A binder for this NAD-binding protein must settle on a helical surface where aromatic and aliphatic side chains mingle with charged ones. The chemical problem is to cover the greasy parts without stranding a charge away from water or a partner.

Target sequence: MVAAYADPVVTTGGRGSALRVKLLNNLLFAAIAQLTLGGVEAGKALGIEESTLLDALAVSSGGSTAGRYITARGGAQPFIATVTPYLRKDVEACGDVAAETGVDLSTLLTAARSGPIGLGRPSPSETELLHEDHH

Starting binder, 72 residues: MRKITEEELDKKLEEVKEDYLEDKGGDFDVDHFSFYFIKYGLFINNYDIDPKELVKIIEKAGKEFKKELKNQ

The two are predicted to dock like this:
Amino acid sequence: MVAAYADPVVTTGGRGSALRVKLLNNLLFAAIAQLTLGGVEAGKALGIEESTLLDALAVSSGGSTAGRYITARGGAQPFIATVTPYLRKDVEACGDVAAETGVDLSTLLTAARSGPIGLGRPSPSETELLHEDHH
Amino acid sequence: MRKITEEELDKKLEEVKEDYLEDKGGDFDVDHFSFYFIKYGLFINNYDIDPKELVKIIEKAGKEFKKELKNQ
Repeated sequence: MVAAYADPVVTTGGRGSALRVKLLNNLLFAAIAQLTLGGVEAGKALGIEESTLLDALAVSSGGSTAGRYITARGGAQPFIATVTPYLRKDVEACGDVAAETGVDLSTLLTAARSGPIGLGRPSPSETELLHEDHH
Repeated sequence: MRKITEEELDKKLEEVKEDYLEDKGGDFDVDHFSFYFIKYGLFINNYDIDPKELVKIIEKAGKEFKKELKNQ
């Protein structure tokens, strides 16, 4: 039996690598969703309806699976309600990985936590890393 | 981008049902299943399908699957 979900069986070196790919995929999804929702808000301020912007993005270079799923759920609020509990755990796990390995995920984590989806706060380990930034 | 056939969609739904149960240990939530399908089973960018209709189809399948699990 071959697994149908996004565990990338042909691109990873094993289960540990597959888990890391899955975590990065979810972090990118969260970041892209937050940026897309930010674009929807900016579009509203510019007089562009939510559905009009999302439909245009779906066929443009700014399109994404996140954007299409926002449409599929009927807009920003139903989408946020659906994804928040699942993405929050995933983003927290990515923060822990960054703290444990020293891999710099700060751009992605900042994007994932900046927006209308309440995806939590930096982990204690991650907060320690952020405060050690050289100012 | 091409239309997904009913056979392709049914096949993907069956694959994701199996993977979802293996991953989640048998706890079933229709909304979670729908998002899981979008994240891992779906190729929404590869097919010409209305996203709202796709979610309706997935949710219907998820509700039927939940009912089947209760009857076992």

All structures and binding outcomes here are computed, and none has been checked by experiment. Each mutant is made from, and compared with, the template: the best design so far.

## Mutant 1

What happens with E18R in the binder's first helix and V55T in its third?

Predicted binding is about the same. Neither design docks convincingly, so there are no reliable contacts to compare. The starting sequence remains the template.

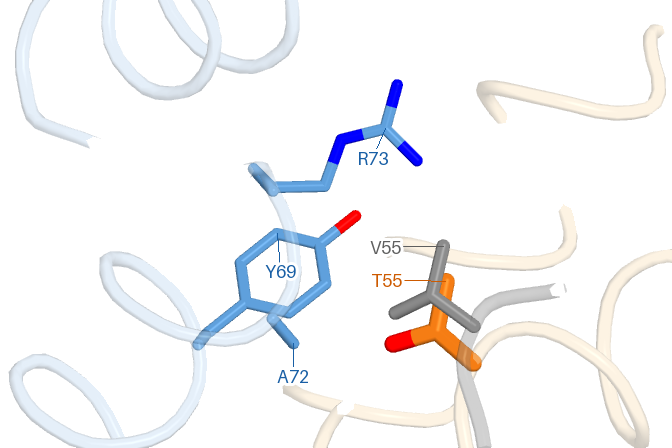
V55T with target Y69, A72 and R73; close-ups show the old side chain in gray, the new in orange and target residues in blue. The close-ups each come from a single predicted structure, whose polar contacts are dashed; the text counts only contacts that most of the models share.

## Mutant 2

How do H32E and I38W, both in the second helix, affect the binder?

The modelled interaction gets stronger, and this mutant becomes the template. A credible pose emerges, with E32 against target Y86 and W38 against target R68, Y69 and A72. Tryptophan's broad ring plausibly suits that patch, although the two changes share the credit.

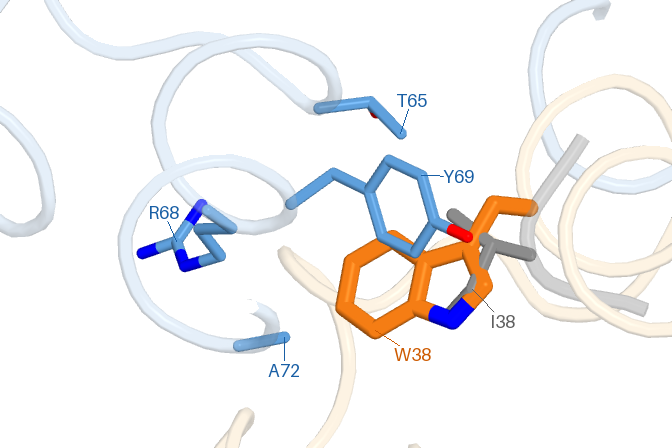
I38W with target T65, R68, Y69 and A72.

## Mutant 3

What follows when Y40N and F43E replace two aromatics in the second helix?

Predicted affinity is much lower. Y40 had rested on target K22 and N26, hydrogen bonding to the latter, while F43 grazed target T65. The mutant has no reliable pose, and either change could be responsible.

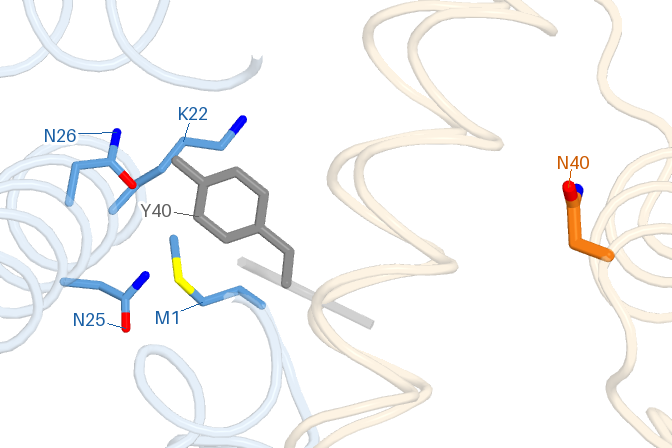
Y40N overlaid on the template's pose, with target K22, N25 and N26.

## Mutant 4

What does Y40K do alone?

Predicted binding is much weaker, and the pose again becomes uncertain. Lysine gives up the ring that lay against target K22 and N26, and its positive charge may be repelled by K22.

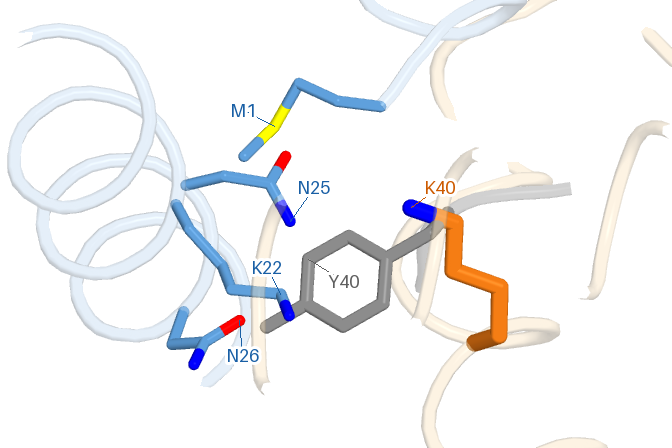
Y40K overlaid on the template's pose, with target K22, N25 and N26.

## Mutant 5

How does the second helix take D31I?

The modelled interaction gets far weaker, leaving no dependable pose. D31 only brushed target R73 and Y86, so direct contacts explain little. Its charge may suit the nearby arginine, or aspartate may help start the helix.

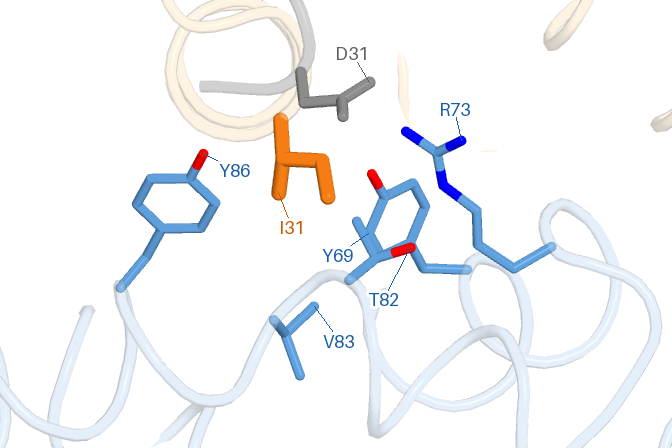
D31I overlaid on the template's pose, with target R73 and Y86.

## Mutant 6

What comes of reversing a charge in the third helix with K52E?

Predicted affinity holds steady, and the template keeps K52. Lysine lies against target T71 and A72, glutamate against A72 alone. Neither forms a salt bridge with the target, which may explain the indifference to charge.

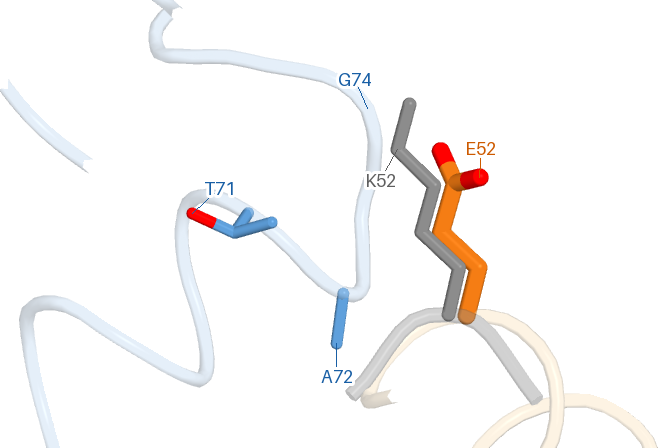
K52E with target T71, A72 and G74.

## Mutant 7

What if D29A, in a loop, accompanies F43Y in the second helix?

Predicted binding is far weaker, with no trustworthy pose. Alanine cannot make D29's hydrogen bond to target Y86, and tyrosine adds a hydroxyl where F43 skimmed target T65. The pairing hides which matters more.

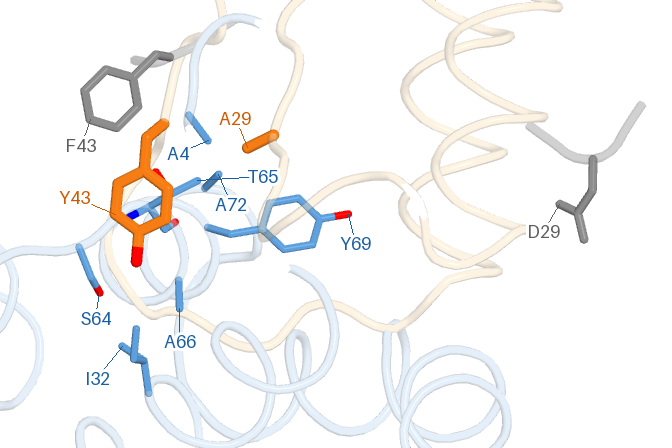
The F43Y and D29A mutant overlaid on the template's pose, with target T65, Y69 and A72.

## Mutant 8

How does V55D in the third helix fare?

Predicted affinity is higher, and the template takes on D55. Like valine, aspartate sits against target A72, but it also forms a salt bridge with target R73. That pairing appears to outweigh the loss of binder S34's hydrogen bond to the same arginine.

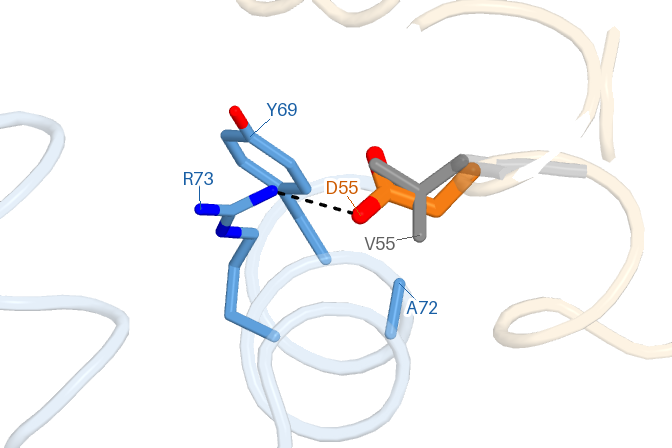
V55D with target Y69, A72 and R73.

## Mutant 9

What is the effect of E32V in the second helix?

The modelled interaction gets weaker. Valine still meets target Y86, but other contacts shift. Binder D31 gains a salt bridge to target R73, and binder K39 settles on target N26. Meanwhile, binder D29 and Y36 lose hydrogen bonds to target Y86 and K22, and binder K52 leaves target A72. Touching Y86 seems to be only part of glutamate's role.

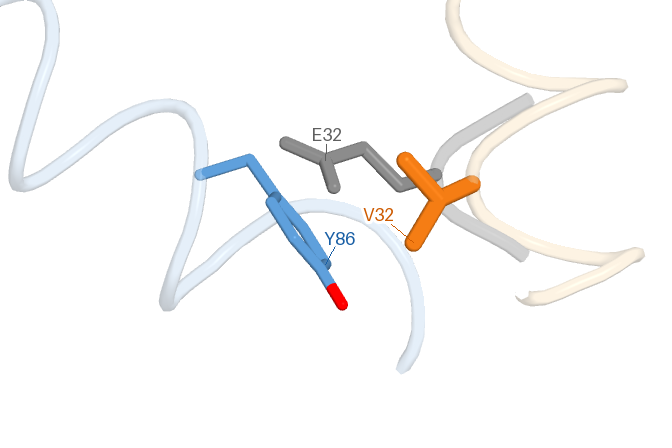
E32V with target Y86.

## Mutant 10

What do Y40E and L42G do together in the second helix?

Predicted binding is stronger, and both enter the template. E40 trades tyrosine's packing and hydrogen bond for a salt bridge with target K22, complementing a charge that lysine would repel. G42 lightly touches target T65, whereas leucine had no steady contact.

Elsewhere, binder D31 comes to rest on target Y86, and binder E32 pairs with target K89. Binder F35 moves from target F29 and Y69 toward D90, and binder Y36 loses its hydrogen bond to target K22. This mutant cannot separate the two changes' contributions.

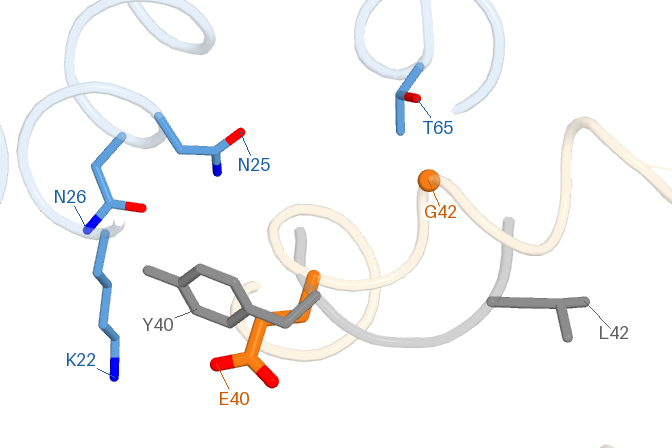
Y40E and L42G with target K22, N25, N26 and T65.

## Mutant 11

How does an aromatic ring, introduced by D31F, compare with aspartate?

Predicted affinity is lower. D31 sat against target Y86, while phenylalanine only grazes target R73 and Y86. As with isoleucine, a larger nonpolar group seems a poor substitute for the small acid.

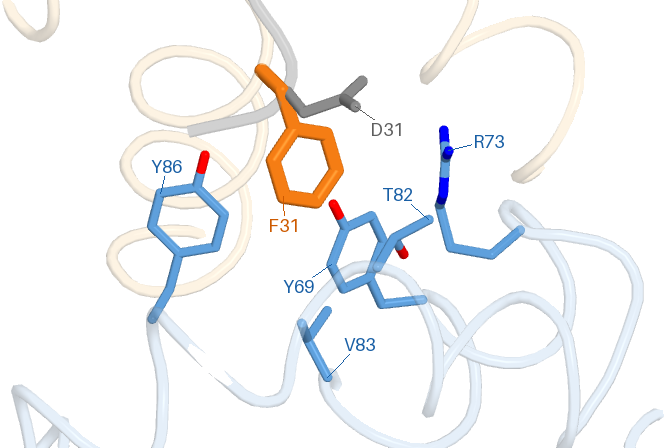
D31F with target R73 and Y86.

## Mutant 12

What results from combining D31I with E32N?

The modelled interaction gets much weaker. Both positions still contact target Y86, but E32's salt bridge to target K89 disappears, and binder F35 slips from target D90 back to F29 and Y69. Losing two neighboring acids probably matters, though their shares are unresolved here.

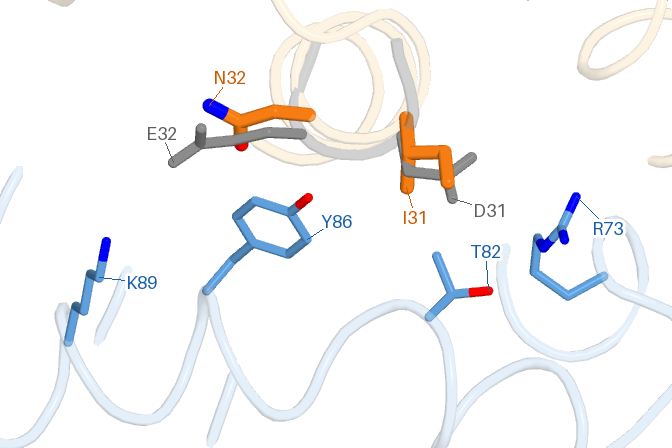
D31I and E32N with target R73, Y86 and K89.

## Mutant 13

What does P51V do in the third helix?

Predicted binding is stronger, so V51 joins the template. Proline and valine both nestle against target R68, T71 and A72, so the contacts do not explain the gain. Valine may fit more snugly or leave the backbone more freedom.

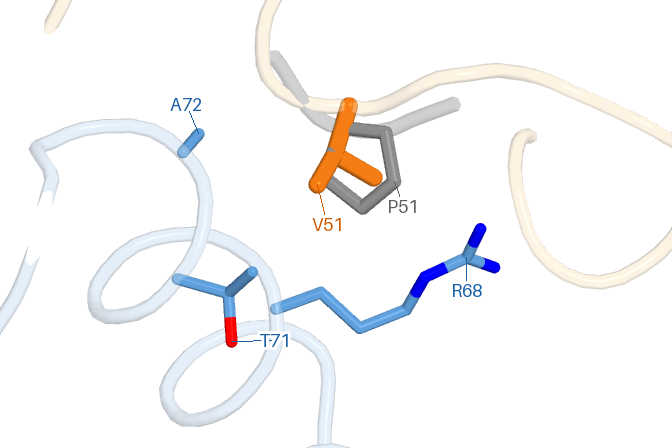
P51V with target R68, T71 and A72.

## Mutant 14

What happens when G42L restores the original leucine?

Predicted affinity is far lower. Glycine's light touch on target T65 goes, leucine finds no steady partner, and binder I44 loses contact with target R68. This isolates glycine's value in the current template, perhaps because it permits a close approach or a backbone shape that leucine prevents.

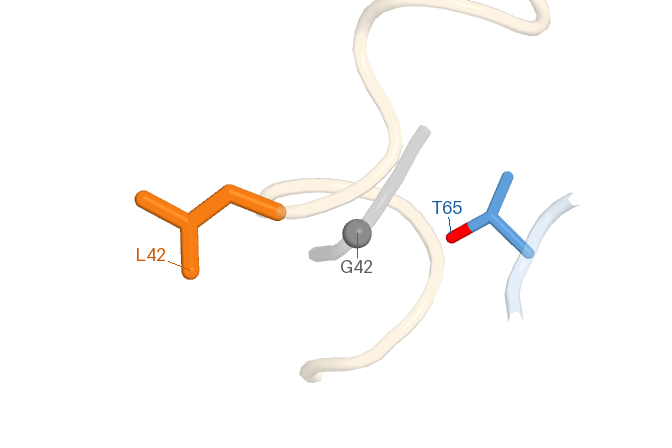
G42L with target T65.

## Mutant 15

How does E32D, which shortens the side chain but keeps its charge, perform?

The modelled interaction gets weaker. Aspartate still lies on target Y86 but makes no salt bridge to K89, suggesting that reach matters. Binder F35 shifts from target D90 to F29 and Y69, binder I44 leaves target R68, and binder Y36 regains its hydrogen bond to target K22.

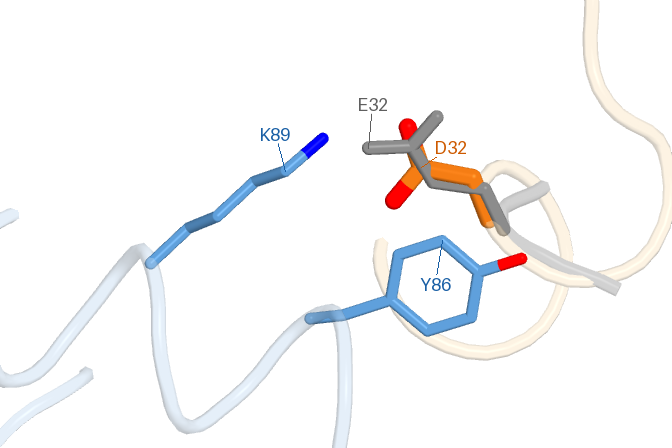
E32D with target Y86 and K89.

## Mutant 16

What does adding a hydroxyl through F35Y do in the second helix?

Predicted binding is essentially unchanged, so F35 stays. Both rings lie against target V83, Y86, L87 and D90, and tyrosine adds a hydrogen bond to D90. That bond may only repay the cost of taking the hydroxyl out of water.

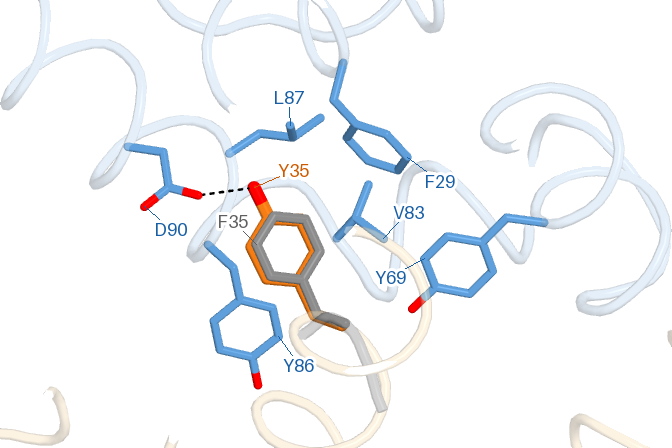
F35Y with target V83, Y86, L87 and D90.

## Mutant 17

How does E32N fare by itself?

Predicted affinity is lower. Neutral asparagine keeps contact with target Y86 but loses the salt bridge to K89. Binder F35 also parts from target D90, and binder K39 from target F29. Taken with valine and aspartate, this suggests that position 32 needs both length and negative charge.

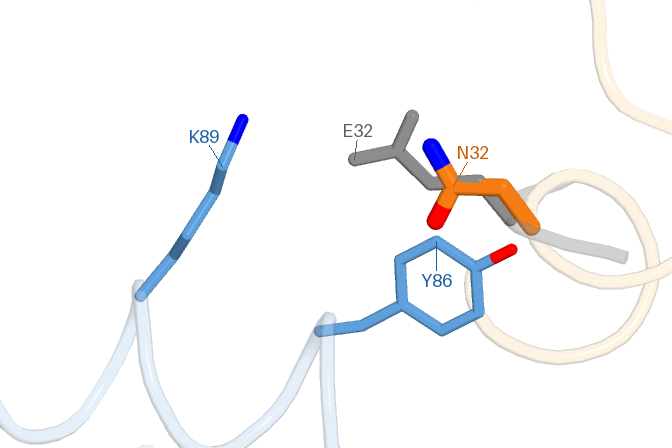
E32N with target Y86 and K89.

## What the target wants

The best design is mutant 13, carrying H32E, I38W, Y40E, L42G, P51V and V55D. Its modelled interface is confident, and its predicted binding is far stronger than the starting binder's.

Final sequence: MRKITEEELDKKLEEVKEDYLEDKGGDFDVDEFSFYFWKEGGFINNYDIDVKELDKIIEKAGKEFKKELKNQ

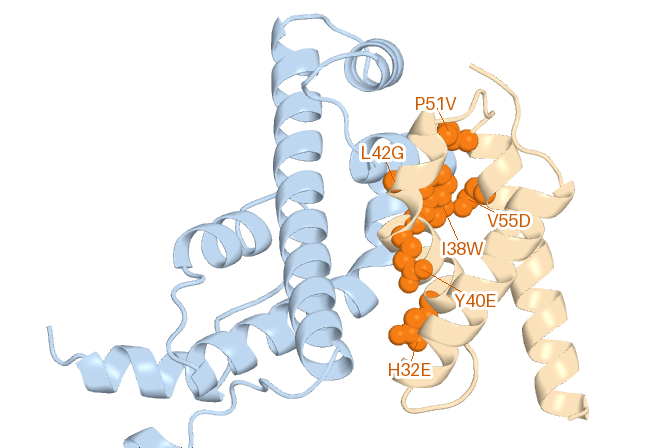
The final complex, with the target in pale blue, the binder in pale orange and side chains that differ from the start as orange spheres.

The predictions favor aromatics at binder positions 35 and 38: phenylalanine or tyrosine on target V83, Y86, L87 and D90, and tryptophan on target R68, Y69 and A72. Valine at 51 covers target R68, T71 and A72, while position 42 favors glycine over leucine.

Around this packing, they favor acids facing the target's positive charges: binder E32 with K89 and binder D55 with R73. Binder D29 and D31 both engage target Y86. E40 was never tested alone, and in the final model it is binder D23 that pairs with target K22.

Other contacts were never varied directly. Binder K39 forms a salt bridge with target D90, hydrogen bonds to N25 and N26, and lies against F29. Binder I44 and N45 hold target R68 by packing and a hydrogen bond, respectively.

The predictions argue against bulky nonpolar residues at binder position 31, shorter or neutral replacements for E32, lysine at 40 and leucine at 42.